The target here is the CoxS/CutS-like small subunit of an aerobic-type carbon monoxide dehydrogenase, a family whose small subunits carry iron-sulfur clusters. The binder is a 77-residue minibinder. Everything said below about binding, poses and outcomes alike, rests on computed structure predictions; nothing was measured.

Target sequence: MKKLVEIKVNGETHEILIEPWWSLARALREQLGLTGTKISCETGDCGACTVLIDGKAVKSCLFPAMKARGREIMTIEGISSNKKGELHPLQQAFVEHFAVQCGYCTPGMIMTAKALLDENPKPTEEQVKEYLCGNLCRCTGYTKIIEAVLAAADKM

Starting binder: DEDEDEEKIERFVRRILRRIKSPKNALILLEHYMDFAKEDLSEENFKKILKFLERMDKKYKKLLKKEEKKKFKKHHQ

Predicted structure:
Amino acid sequence: MKKLVEIKVNGETHEILIEPWWSLARALREQLGLTGTKISCETGDCGACTVLIDGKAVKSCLFPAMKARGREIMTIEGISSNKKGELHPLQQAFVEHFAVQCGYCTPGMIMTAKALLDENPKPTEEQVKEYLCGNLCRCTGYTKIIEAVLAAADKM
Amino acid sequence: DEDEDEEKIERFVRRILRRIKSPKNALILLEHYMDFAKEDLSEENFKKILKFLERMDKKYKKLLKKEEKKKFKKHHQ
């Protein structure tokens, strides 16, 4: 039976109607129209669904939507909401370093990288590799993604 | 009905676990749903789903240890 729950996403409180077993990824896409959160494997392998929950990178396809109550969720749509049309340094770095091709993996990669940079503003290349290893990209080489994250860190 | 919700939650978790090939990812799923069951399903009705989740958690912890031992042996051969 669907339940009415309240979640805070990108700084705004929303009431959504979900089934108790729905993943957060499904709720974000279907109830809030936040389709920047991509769903692919649903097994935790690819990371396309990665969002921030209380500042930590979480694979939202493995996270119960009802567990999101009382937590702060950020999706890719909210990463630049305070910049009035400007790209976040991570988004700009991904474009500048050709780290985006089909774009399906990009939201998850950016959200994972944001969590890293919020915790460690000046990561080494190896730290970037280790943090991103949970996200798969078939279209873009990891070298370009790693370079983009390091470049964004220098600008922040 | 809450009994139907518990059955549907178990069915969903079982379906996802069949697709998950990594014990590490299975444990991530199970941890999230066990936390949900403990915090948001405080009614007596959800004790069955918690027992199921805990049993699966033990299963996948054993599988993870087995995988780690296998990787260790390969590295030293």
């Amino acid at each position: 039976m669907k339940k009415l729950v309240e979640i805070k996403v990108n700084g705004e409180t929303h009431e959504i109607l979900i089934e108790p077993w729905w993943s957060l990824a499904r709720a974000l896409r279907e109830q809030l129209g936040l389709t920047g959160t991509k769903i692919s494997c649903e097994t935790g392998d690819c990371g396309a669904c990665t969002v921030l929950i209380d500042g930590k990178a979480v694979k939202s396809c493995l996270f119960p939507a009802m567990k999101a109550r009382g937590r702060e969720i950020m999706t890719i749509e909210g990463i630049s909401s305070n910049k009035k049309g400007e790209l976040h340094p991570l988004q700009q770095a991904f474009v500048e370093h050709f780290a985006v091709q089909c774009g399906y993996c990009t939201p998850g990669m950016i959200m994972t990288a944001k969590a890293l940079l919020d915790e460690n503003p000046k990561p080494t290349e190896e730290q970037v590799k280790e943090y991103l290893c949970g996200n798969l990209c078939r279209c873009t080489g990891y070298t370009k993604i790693i370079e983009a994250v390091l470049a964004a860190a220098d600008k922040m | 009905d809450e009994d139907e919700d518990e059955e549907k939650i178990e069915r969903f978790v079982r379906r996802i676990l069949r697709r998950i090939k990594s014990p590490k990812n299975a444990l991530i799923l199970l941890e999230h749903y066990m936390d949900f069951a403990k915090e948001d399903l405080s009614e007596e009705n959800f004790k069955k789903i918690l027992k199921f989740l805990e049993r699966m958690d033990k299963k996948y912890k054993k599988l993870l240890k087995k995988e780690e031992k296998k990787k260790f042996k390969k590295h030293h051969q």

The starting design was a three-helix protein that put its first two helices against the target, while the third made no steady contact. On helix 1, the binder's Asp5 hydrogen-bonded to the backbone of the target's Met1, formed a salt bridge with Lys3 and touched Pro20. Lys8, Ile9 and Phe12 lay along the target's Trp21, and Arg19 paired with Glu42 while hydrogen-bonding to the backbone of Cys41. Ile20, in the loop between the helices, sat on Thr43. On helix 2, Asn25 hydrogen-bonded to Asp45 and to the backbone of Thr43 and Gly44, and Ile28 and Leu29 covered Leu62. Further along, His32, Tyr33 and Phe36 met the stretch from Phe63 to Met66, with Tyr33 also hydrogen-bonding to the backbone of Trp21. Asp35 and Asp40 formed salt bridges with the target's Lys67 and Arg69. Each step below was made on the incumbent, meaning the best-ranked design up to that point, and was compared with it.

The first step combined two mutations on helix 2, asparagine 25 to tyrosine and leucine 29 to glutamine. The double mutant ranked far worse, so the starting design remained the incumbent. Asn25 had been hydrogen-bonding around Thr43, Gly44 and Asp45, and Leu29 had been covering Leu62. With both replaced, the prediction no longer settled on a believable placement, so there are no new contacts to read. A plausible reason is that polar glutamine suits greasy Leu62 poorly, but the pair can't be separated here.

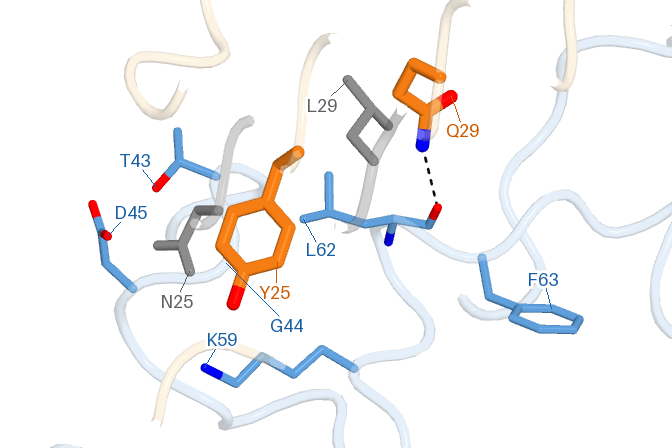
Asparagine 25 to tyrosine and leucine 29 to glutamine, with the old side chains in gray, the new ones in orange and the target's Thr43, Gly44, Asp45, Lys59, Leu62 and Phe63 in blue. Each close-up shows one of several predicted models, with close polar atoms joined by dashes; a bond that most other predictions lack is treated as absent in the text.

Next came four mutations together: aspartate 5 to phenylalanine, leucine 29 to tryptophan, histidine 32 to methionine and aspartate 40 to tyrosine. Predicted affinity was far lower, and the incumbent stood. The old side chains included two acids, Asp5 facing the target's Lys3 and Asp40 facing Arg69, plus His32, which hydrogen-bonded to Lys67. The set removed all that polar pairing at once, and the binder had no trustworthy pose afterwards. Losing both negative charges opposite positive residues may have contributed, though no single mutation can be blamed.

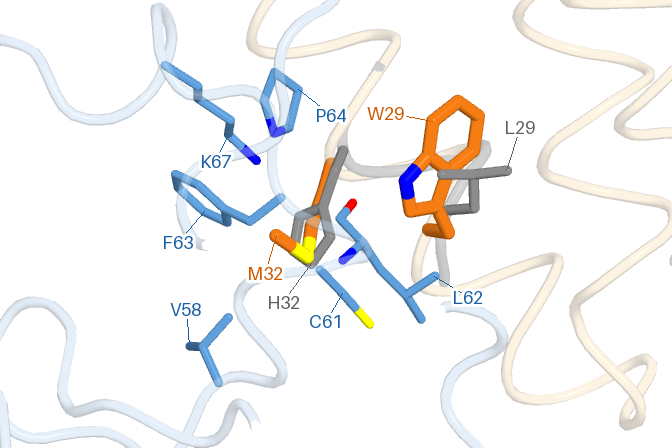
Histidine 32 to methionine and leucine 29 to tryptophan, with the variant laid onto the earlier design's pose, near the target's Val58, Cys61, Leu62, Phe63, Pro64 and Lys67.

Another four-part step followed: phenylalanine 12 to tryptophan, isoleucine 20 to phenylalanine, tyrosine 33 to leucine and aspartate 35 to alanine. This one also ranked far worse and was not kept. Before it, Phe12 lay on Trp21, Ile20 on Thr43 and Tyr33 on Pro64, while Asp35 held its salt bridge with Lys67. Afterwards the predicted complex was not well defined. Leucine cannot replace the hydrogen bond from tyrosine's side chain, nor alanine the charge of aspartate, which may be part of the story; the two larger aromatics can't be ruled out either.

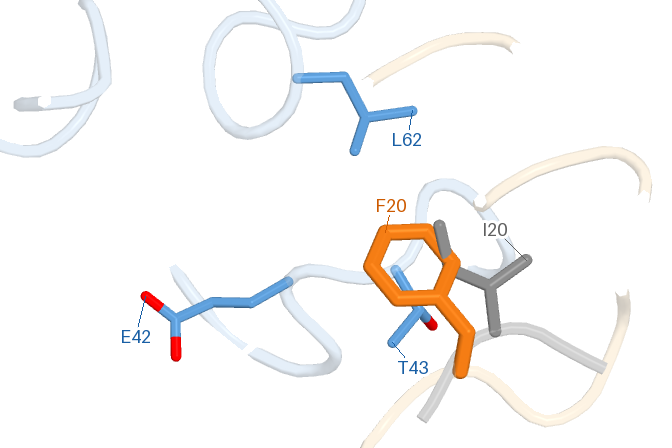
Isoleucine 20 to phenylalanine, near the target's Glu42, Thr43 and Leu62.

Then a single mutation near the start of helix 1, aspartate 5 to glycine. It ranked worse, and the incumbent kept its aspartate. Asp5 had made a hydrogen bond to the backbone of Met1, a salt bridge with Lys3 and a contact with Pro20; Gly5 kept no steady contact with the target. Because this mutation was alone, the reading is fairly direct: the carboxylate probably earned its place beside the positively charged Lys3.

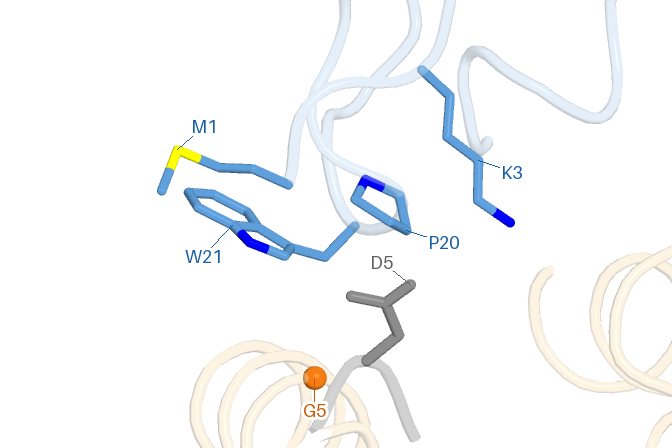
Aspartate 5 to glycine, near the target's Met1, Lys3, Pro20 and Trp21.

One turn further along the same helix, lysine 8 was changed to glycine. Predicted affinity was far higher, and the glycine variant became the incumbent. Lys8 had lain against Trp21, whereas Gly8 was scarcely in touch with it. Elsewhere Tyr33 gained contact with Trp21 and Phe36 with Pro20, while Asp5 lost its hydrogen bond to Met1 and Ile9 its contact with Pro20. Perhaps removing the bulky lysine left Trp21 more available to Tyr33. The contact changes alone hardly account for so large a gain, particularly as glycine usually weakens a helix.

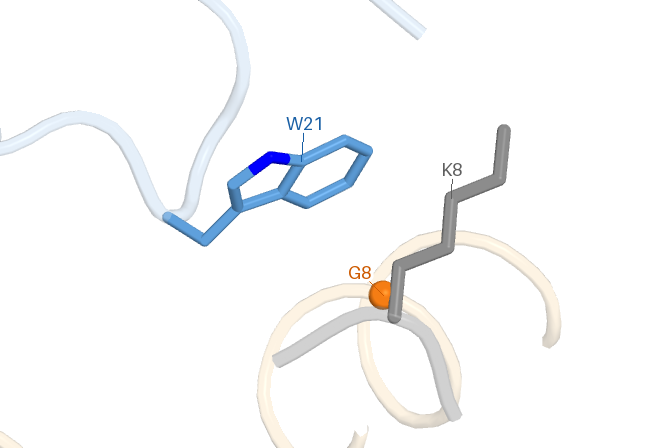
Lysine 8 to glycine, near the target's Trp21.

The following step paired phenylalanine 12 to tyrosine with histidine 32 to asparagine. The pair ranked better and was carried forward. Tyr12 still lay on Trp21, much as Phe12 had. Asn32 kept the hydrogen bond to Lys67 and the contact with Pro64, gave up Phe63, and added a hydrogen bond to the backbone of Leu62. Asp1 also came to touch Met1, and Ile9 returned to Pro20. The small polar amide may suit this spot beside exposed backbone, but the two mutations were never tested apart.

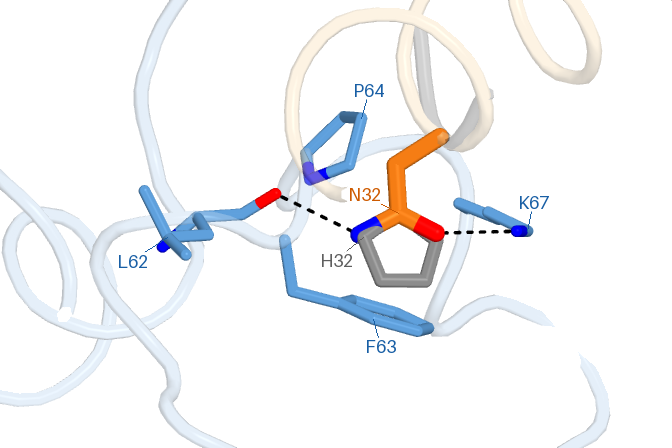
Histidine 32 to asparagine, near the target's Leu62, Phe63, Pro64 and Lys67.

On helix 3, lysine 71 was mutated to glutamate. The result was about level with the incumbent, which stayed as it was. Neither Lys71 nor Glu71 had a steady contact with the target, so even a full reversal of charge had little to act on.

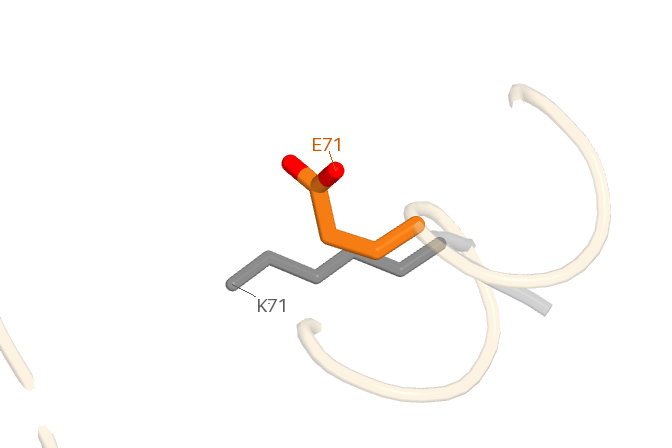
Lysine 71 to glutamate, with no target residue close enough to be drawn.

Four mutations came next: aspartate 1 to tryptophan, glutamate 4 to tyrosine, isoleucine 16 to valine and phenylalanine 36 to histidine. Together they ranked far worse, and none was kept. Tyr4 gained contact with Met1 and Pro20, where Glu4 had only grazed Trp21. Against that, Trp1 lost Asp1's contact with Met1, and Asp5, Ile9 and position 36 all came away from Pro20. His36 still met Pro64 and Met66, and Val16 sat near Glu42 just as loosely as Ile16. A more polar ring may be a poorer match for proline and methionine, but the contacts don't fully explain a drop this large.

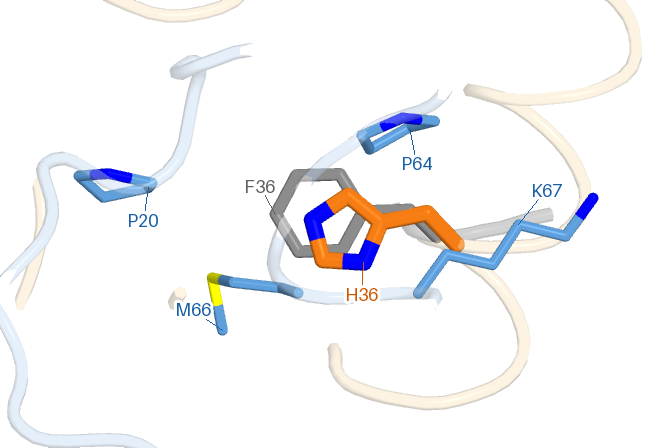
Phenylalanine 36 to histidine, near the target's Pro20, Pro64, Met66 and Lys67.

Glutamate 43 to lysine, at the beginning of helix 3, was tried alone. It ranked about the same as the incumbent and was not adopted. Position 43 had no steady contact before or after. Asp1 lost its touch on Met1 in this prediction, evidently without much cost.

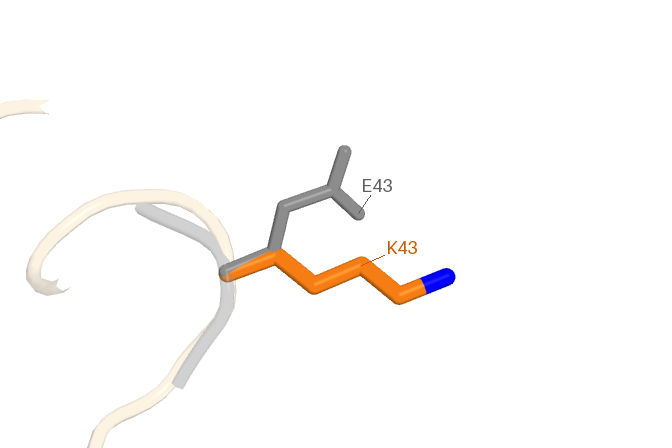
Glutamate 43 to lysine, with no target residue close enough to be drawn.

Lysine 70 to arginine, also on helix 3, left predicted affinity essentially unchanged, so the incumbent stood. The mutation swapped one positive side chain for another at a place that did not steadily meet the target in either version, which is probably all there is to say.

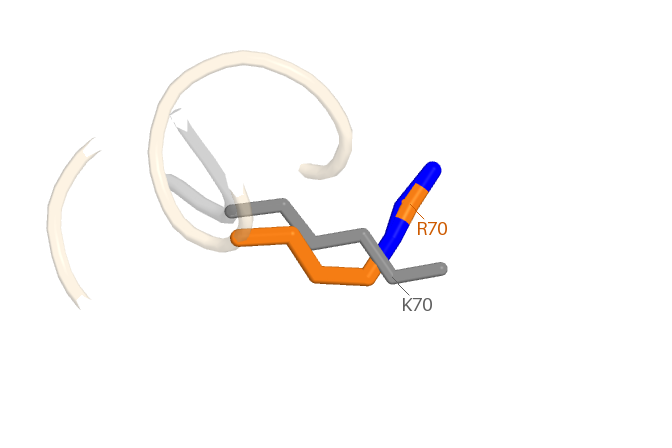
Lysine 70 to arginine, with no target residue close enough to be drawn.

The next step joined aspartate 1 to leucine with aspartate 40 to tyrosine. It came out roughly even with the incumbent, which was retained. Leu1 no longer touched Met1. Asp40 had formed a salt bridge with Arg69; Tyr40 gave that up and lay on Pro20 and Met66 instead. Asp5 also lost its salt bridge with Lys3, and Ile9 its contact with Pro20. New nonpolar contact from the tyrosine may have offset the lost charge pairing.

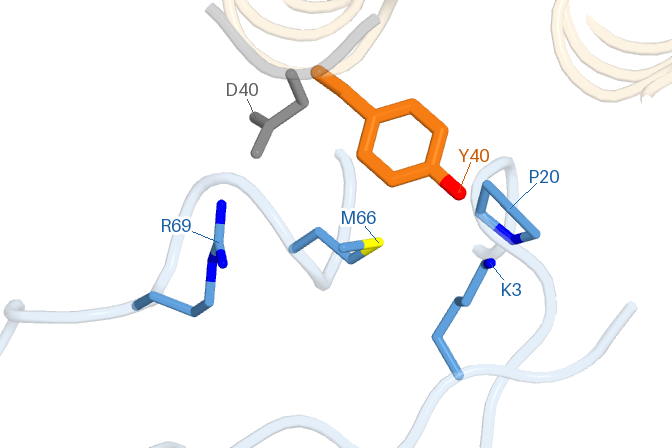
Aspartate 40 to tyrosine, near the target's Lys3, Pro20, Met66 and Arg69.

Back at the start of helix 2, asparagine 25 was changed to glycine on its own. This ranked worse, and asparagine was kept. In the incumbent, Asn25 hydrogen-bonded to Asp45 and to the backbone of Thr43 and Gly44, and touched Gly44 and Leu62. Gly25 only brushed Thr43 and Leu62. With no side chain, glycine had no means of replacing those hydrogen bonds, the likeliest reason for the loss.

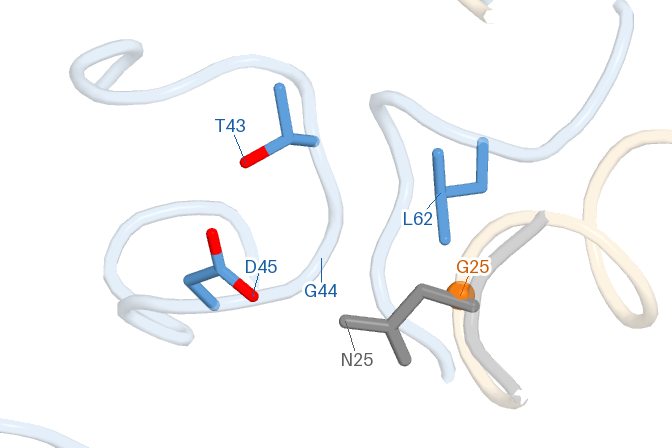
Asparagine 25 to glycine, near the target's Thr43, Gly44, Asp45 and Leu62.

Isoleucine 9 to threonine and aspartate 35 to lysine were then made together. The pair had lower predicted affinity and was dropped. Ile9 had rested on Pro20 and Trp21, while Thr9 only skimmed Trp21. Asp35 had formed a salt bridge with the target's Lys67; Lys35 still lay against that residue, but now with like charge facing like. That repulsion probably hurt, though the weaker contact at position 9 may have done so too.

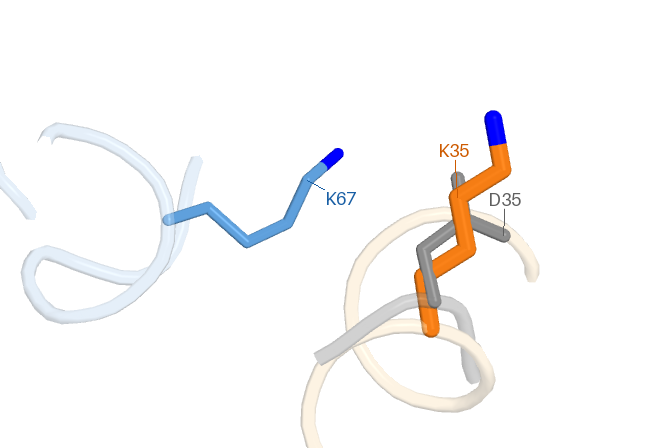
Aspartate 35 to lysine, near the target's Lys67.

In the loop between helices 1 and 2, isoleucine 20 was mutated to methionine. The variant ranked about the same, and the incumbent kept isoleucine. Met20 lay on Thr43 as Ile20 had, one nonpolar side chain standing in for another. Asp1 lost Met1 and Ile9 lost Pro20, with no clear effect on the ranking.

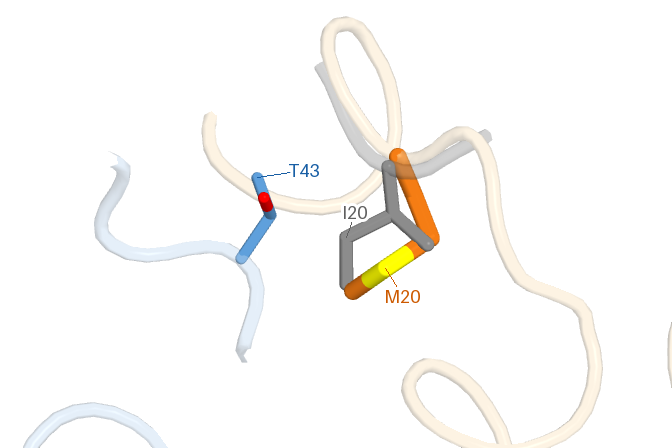
Isoleucine 20 to methionine, near the target's Thr43.

That same methionine then returned in a set of four: aspartate 1 to glycine, isoleucine 20 to methionine, phenylalanine 36 to leucine and aspartate 40 to glutamate. The combination ranked better and became the incumbent. Gly1 made no steady contact, and Met20 stayed on Thr43. Leu36 held Pro64 and Met66 but let go of Pro20. Glu40 kept the salt bridge with Arg69 and added contact with Met66, perhaps because glutamate is longer at the same charge. Since methionine 20 alone had made little difference, the gain probably needed something else in the set, but which part is unknown.

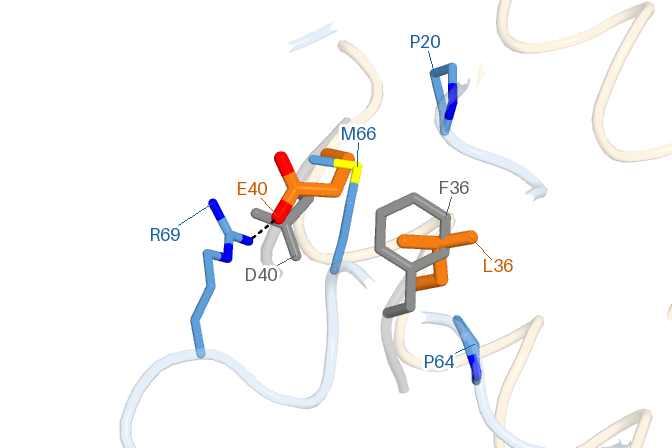
Phenylalanine 36 to leucine and aspartate 40 to glutamate, near the target's Pro20, Pro64, Met66 and Arg69.

Tyrosine 33 to tryptophan was tested by itself in the middle of helix 2. It ranked worse, so tyrosine stayed. Tyr33 had combined a hydrogen bond to the backbone of Trp21 with contacts to Trp21 and Pro64. Trp33 kept both contacts and added Pro20, yet lost the hydrogen bond. Nearby, Asn25 came off Leu62, and Glu40 traded Met66 for Arg69. More aromatic surface apparently did not make up for the missing polar contact.

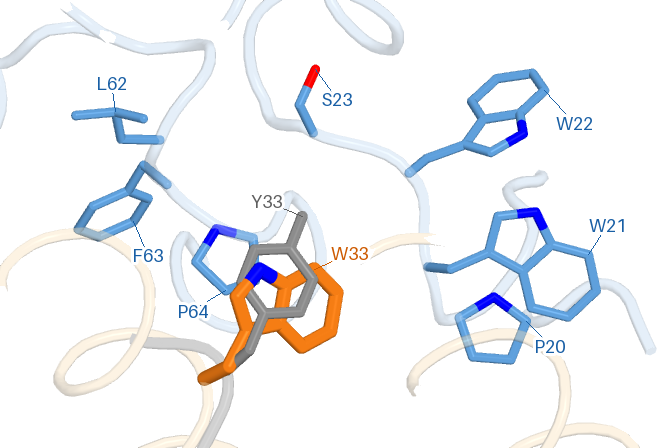
Tyrosine 33 to tryptophan, near the target's Pro20, Trp21, Trp22, Ser23, Leu62, Phe63 and Pro64.

Lysine 70 to arginine was repeated on the newer incumbent. Predicted affinity was again about the same, and the mutation was not taken up. Position 70 remained clear of the target. Ile16 picked up a contact with Thr43, but that did not shift the ranking noticeably.

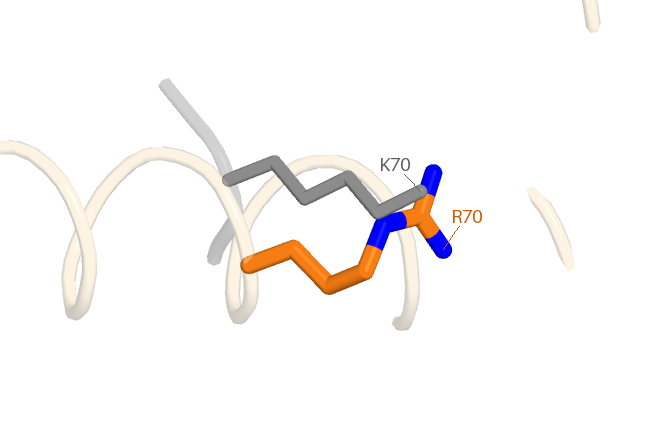
Lysine 70 to arginine on the newer incumbent, with no target residue close enough to be drawn.

In the loop, lysine 21 was changed to glutamate. The variant ranked worse and was set aside. Lys21 had made only a marginal contact with the target's Asp45, and Glu21 made none that lasted. Placing a negative charge near the acidic Asp45 probably explains the drop, even though little direct contact was at stake.

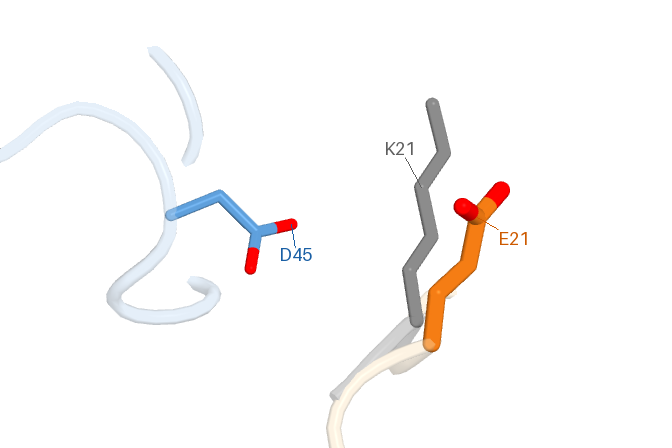
Lysine 21 to glutamate, near the target's Asp45.

Tyrosine 33 to arginine was then combined with aspartate 35 to alanine. The double mutant ranked far worse, and the incumbent was unchanged. Arg33 hydrogen-bonded to the backbone of both Trp21 and Leu62 and kept Pro64, but lost Tyr33's contact with Trp21. Ala35 barely reached Lys67, so that salt bridge was gone. Glu39 gained one with Arg69, while Leu36 left Pro64. The lost charge pair at Lys67 is a likely contributor, though the two mutations can't be told apart.

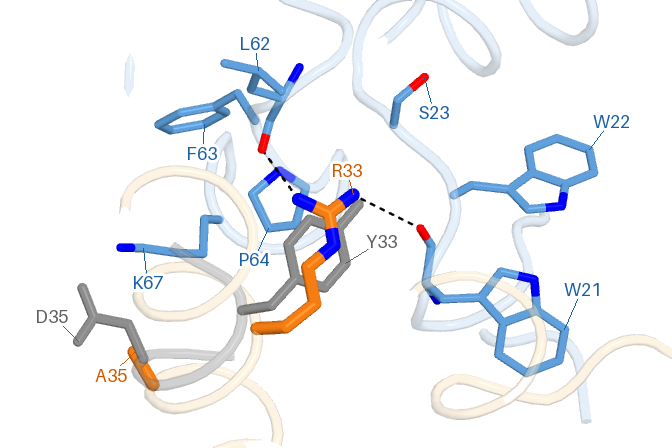
Tyrosine 33 to arginine and aspartate 35 to alanine, near the target's Trp21, Trp22, Ser23, Leu62, Phe63, Pro64 and Lys67.

The overall best was therefore the design that joined glycine 8, tyrosine 12 and asparagine 32 with glycine 1, methionine 20, leucine 36 and glutamate 40. It ranked far better than the starting design, with a confidently predicted interface.

Final binder: GEDEDEEGIERYVRRILRRMKSPKNALILLENYMDLAKEELSEENFKKILKFLERMDKKYKKLLKKEEKKKFKKHHQ

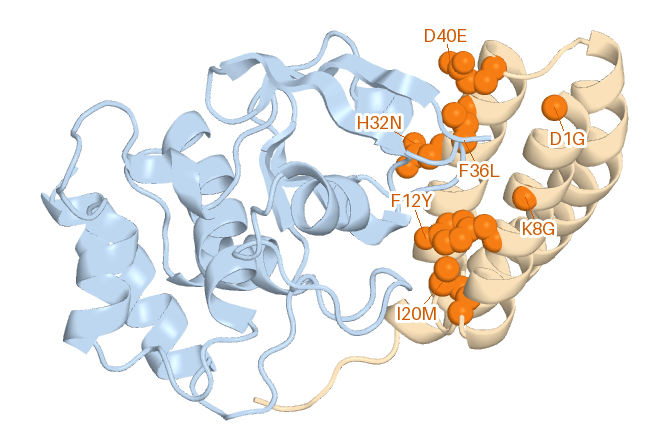
The whole final complex, with the target in pale blue, the binder in pale orange and the side chains that differ from the start as orange spheres.

So what does this target want from a binder? The predictions favor matching its charges first. An acid at position 5 suits the target's Lys3, and its loss alone was costly. An acid at 35 suits Lys67; every replacement there ranked worse, though always alongside other mutations. At 40, glutamate opposite Arg69 belonged to a winning set, while tyrosine roughly held level in one pair, so that position looks more forgiving. Near the acidic Asp45, keep lysine at 21 and avoid a negative charge.

The second need is side chains that can hydrogen-bond to the target's backbone. Asparagine 25 does this at Thr43 and Gly44, and glycine could not replace it. Tyrosine 33 does it at Trp21 while also lying on the ring; tryptophan alone ranked worse, and leucine and arginine fared badly in combinations. Asparagine 32 looks promising beside Leu62 and Lys67, with the caveat that it arrived together with tyrosine 12.

The third is modest nonpolar cover. An aromatic at 12 meets Trp21, isoleucine 9 rests there too, and leucine 29 covers Leu62, where both glutamine and tryptophan appeared only in failed combinations. Isoleucine or methionine serves at 20 against Thr43, and leucine at 36 against Pro64 and Met66. Position 8 is the exception: beside Trp21, glycine was strongly preferred to lysine, for reasons the contacts only partly show. Mutations at 43, 70 and 71 on helix 3 changed little, so the predictions favor spending effort on the first two helices and the loop between them.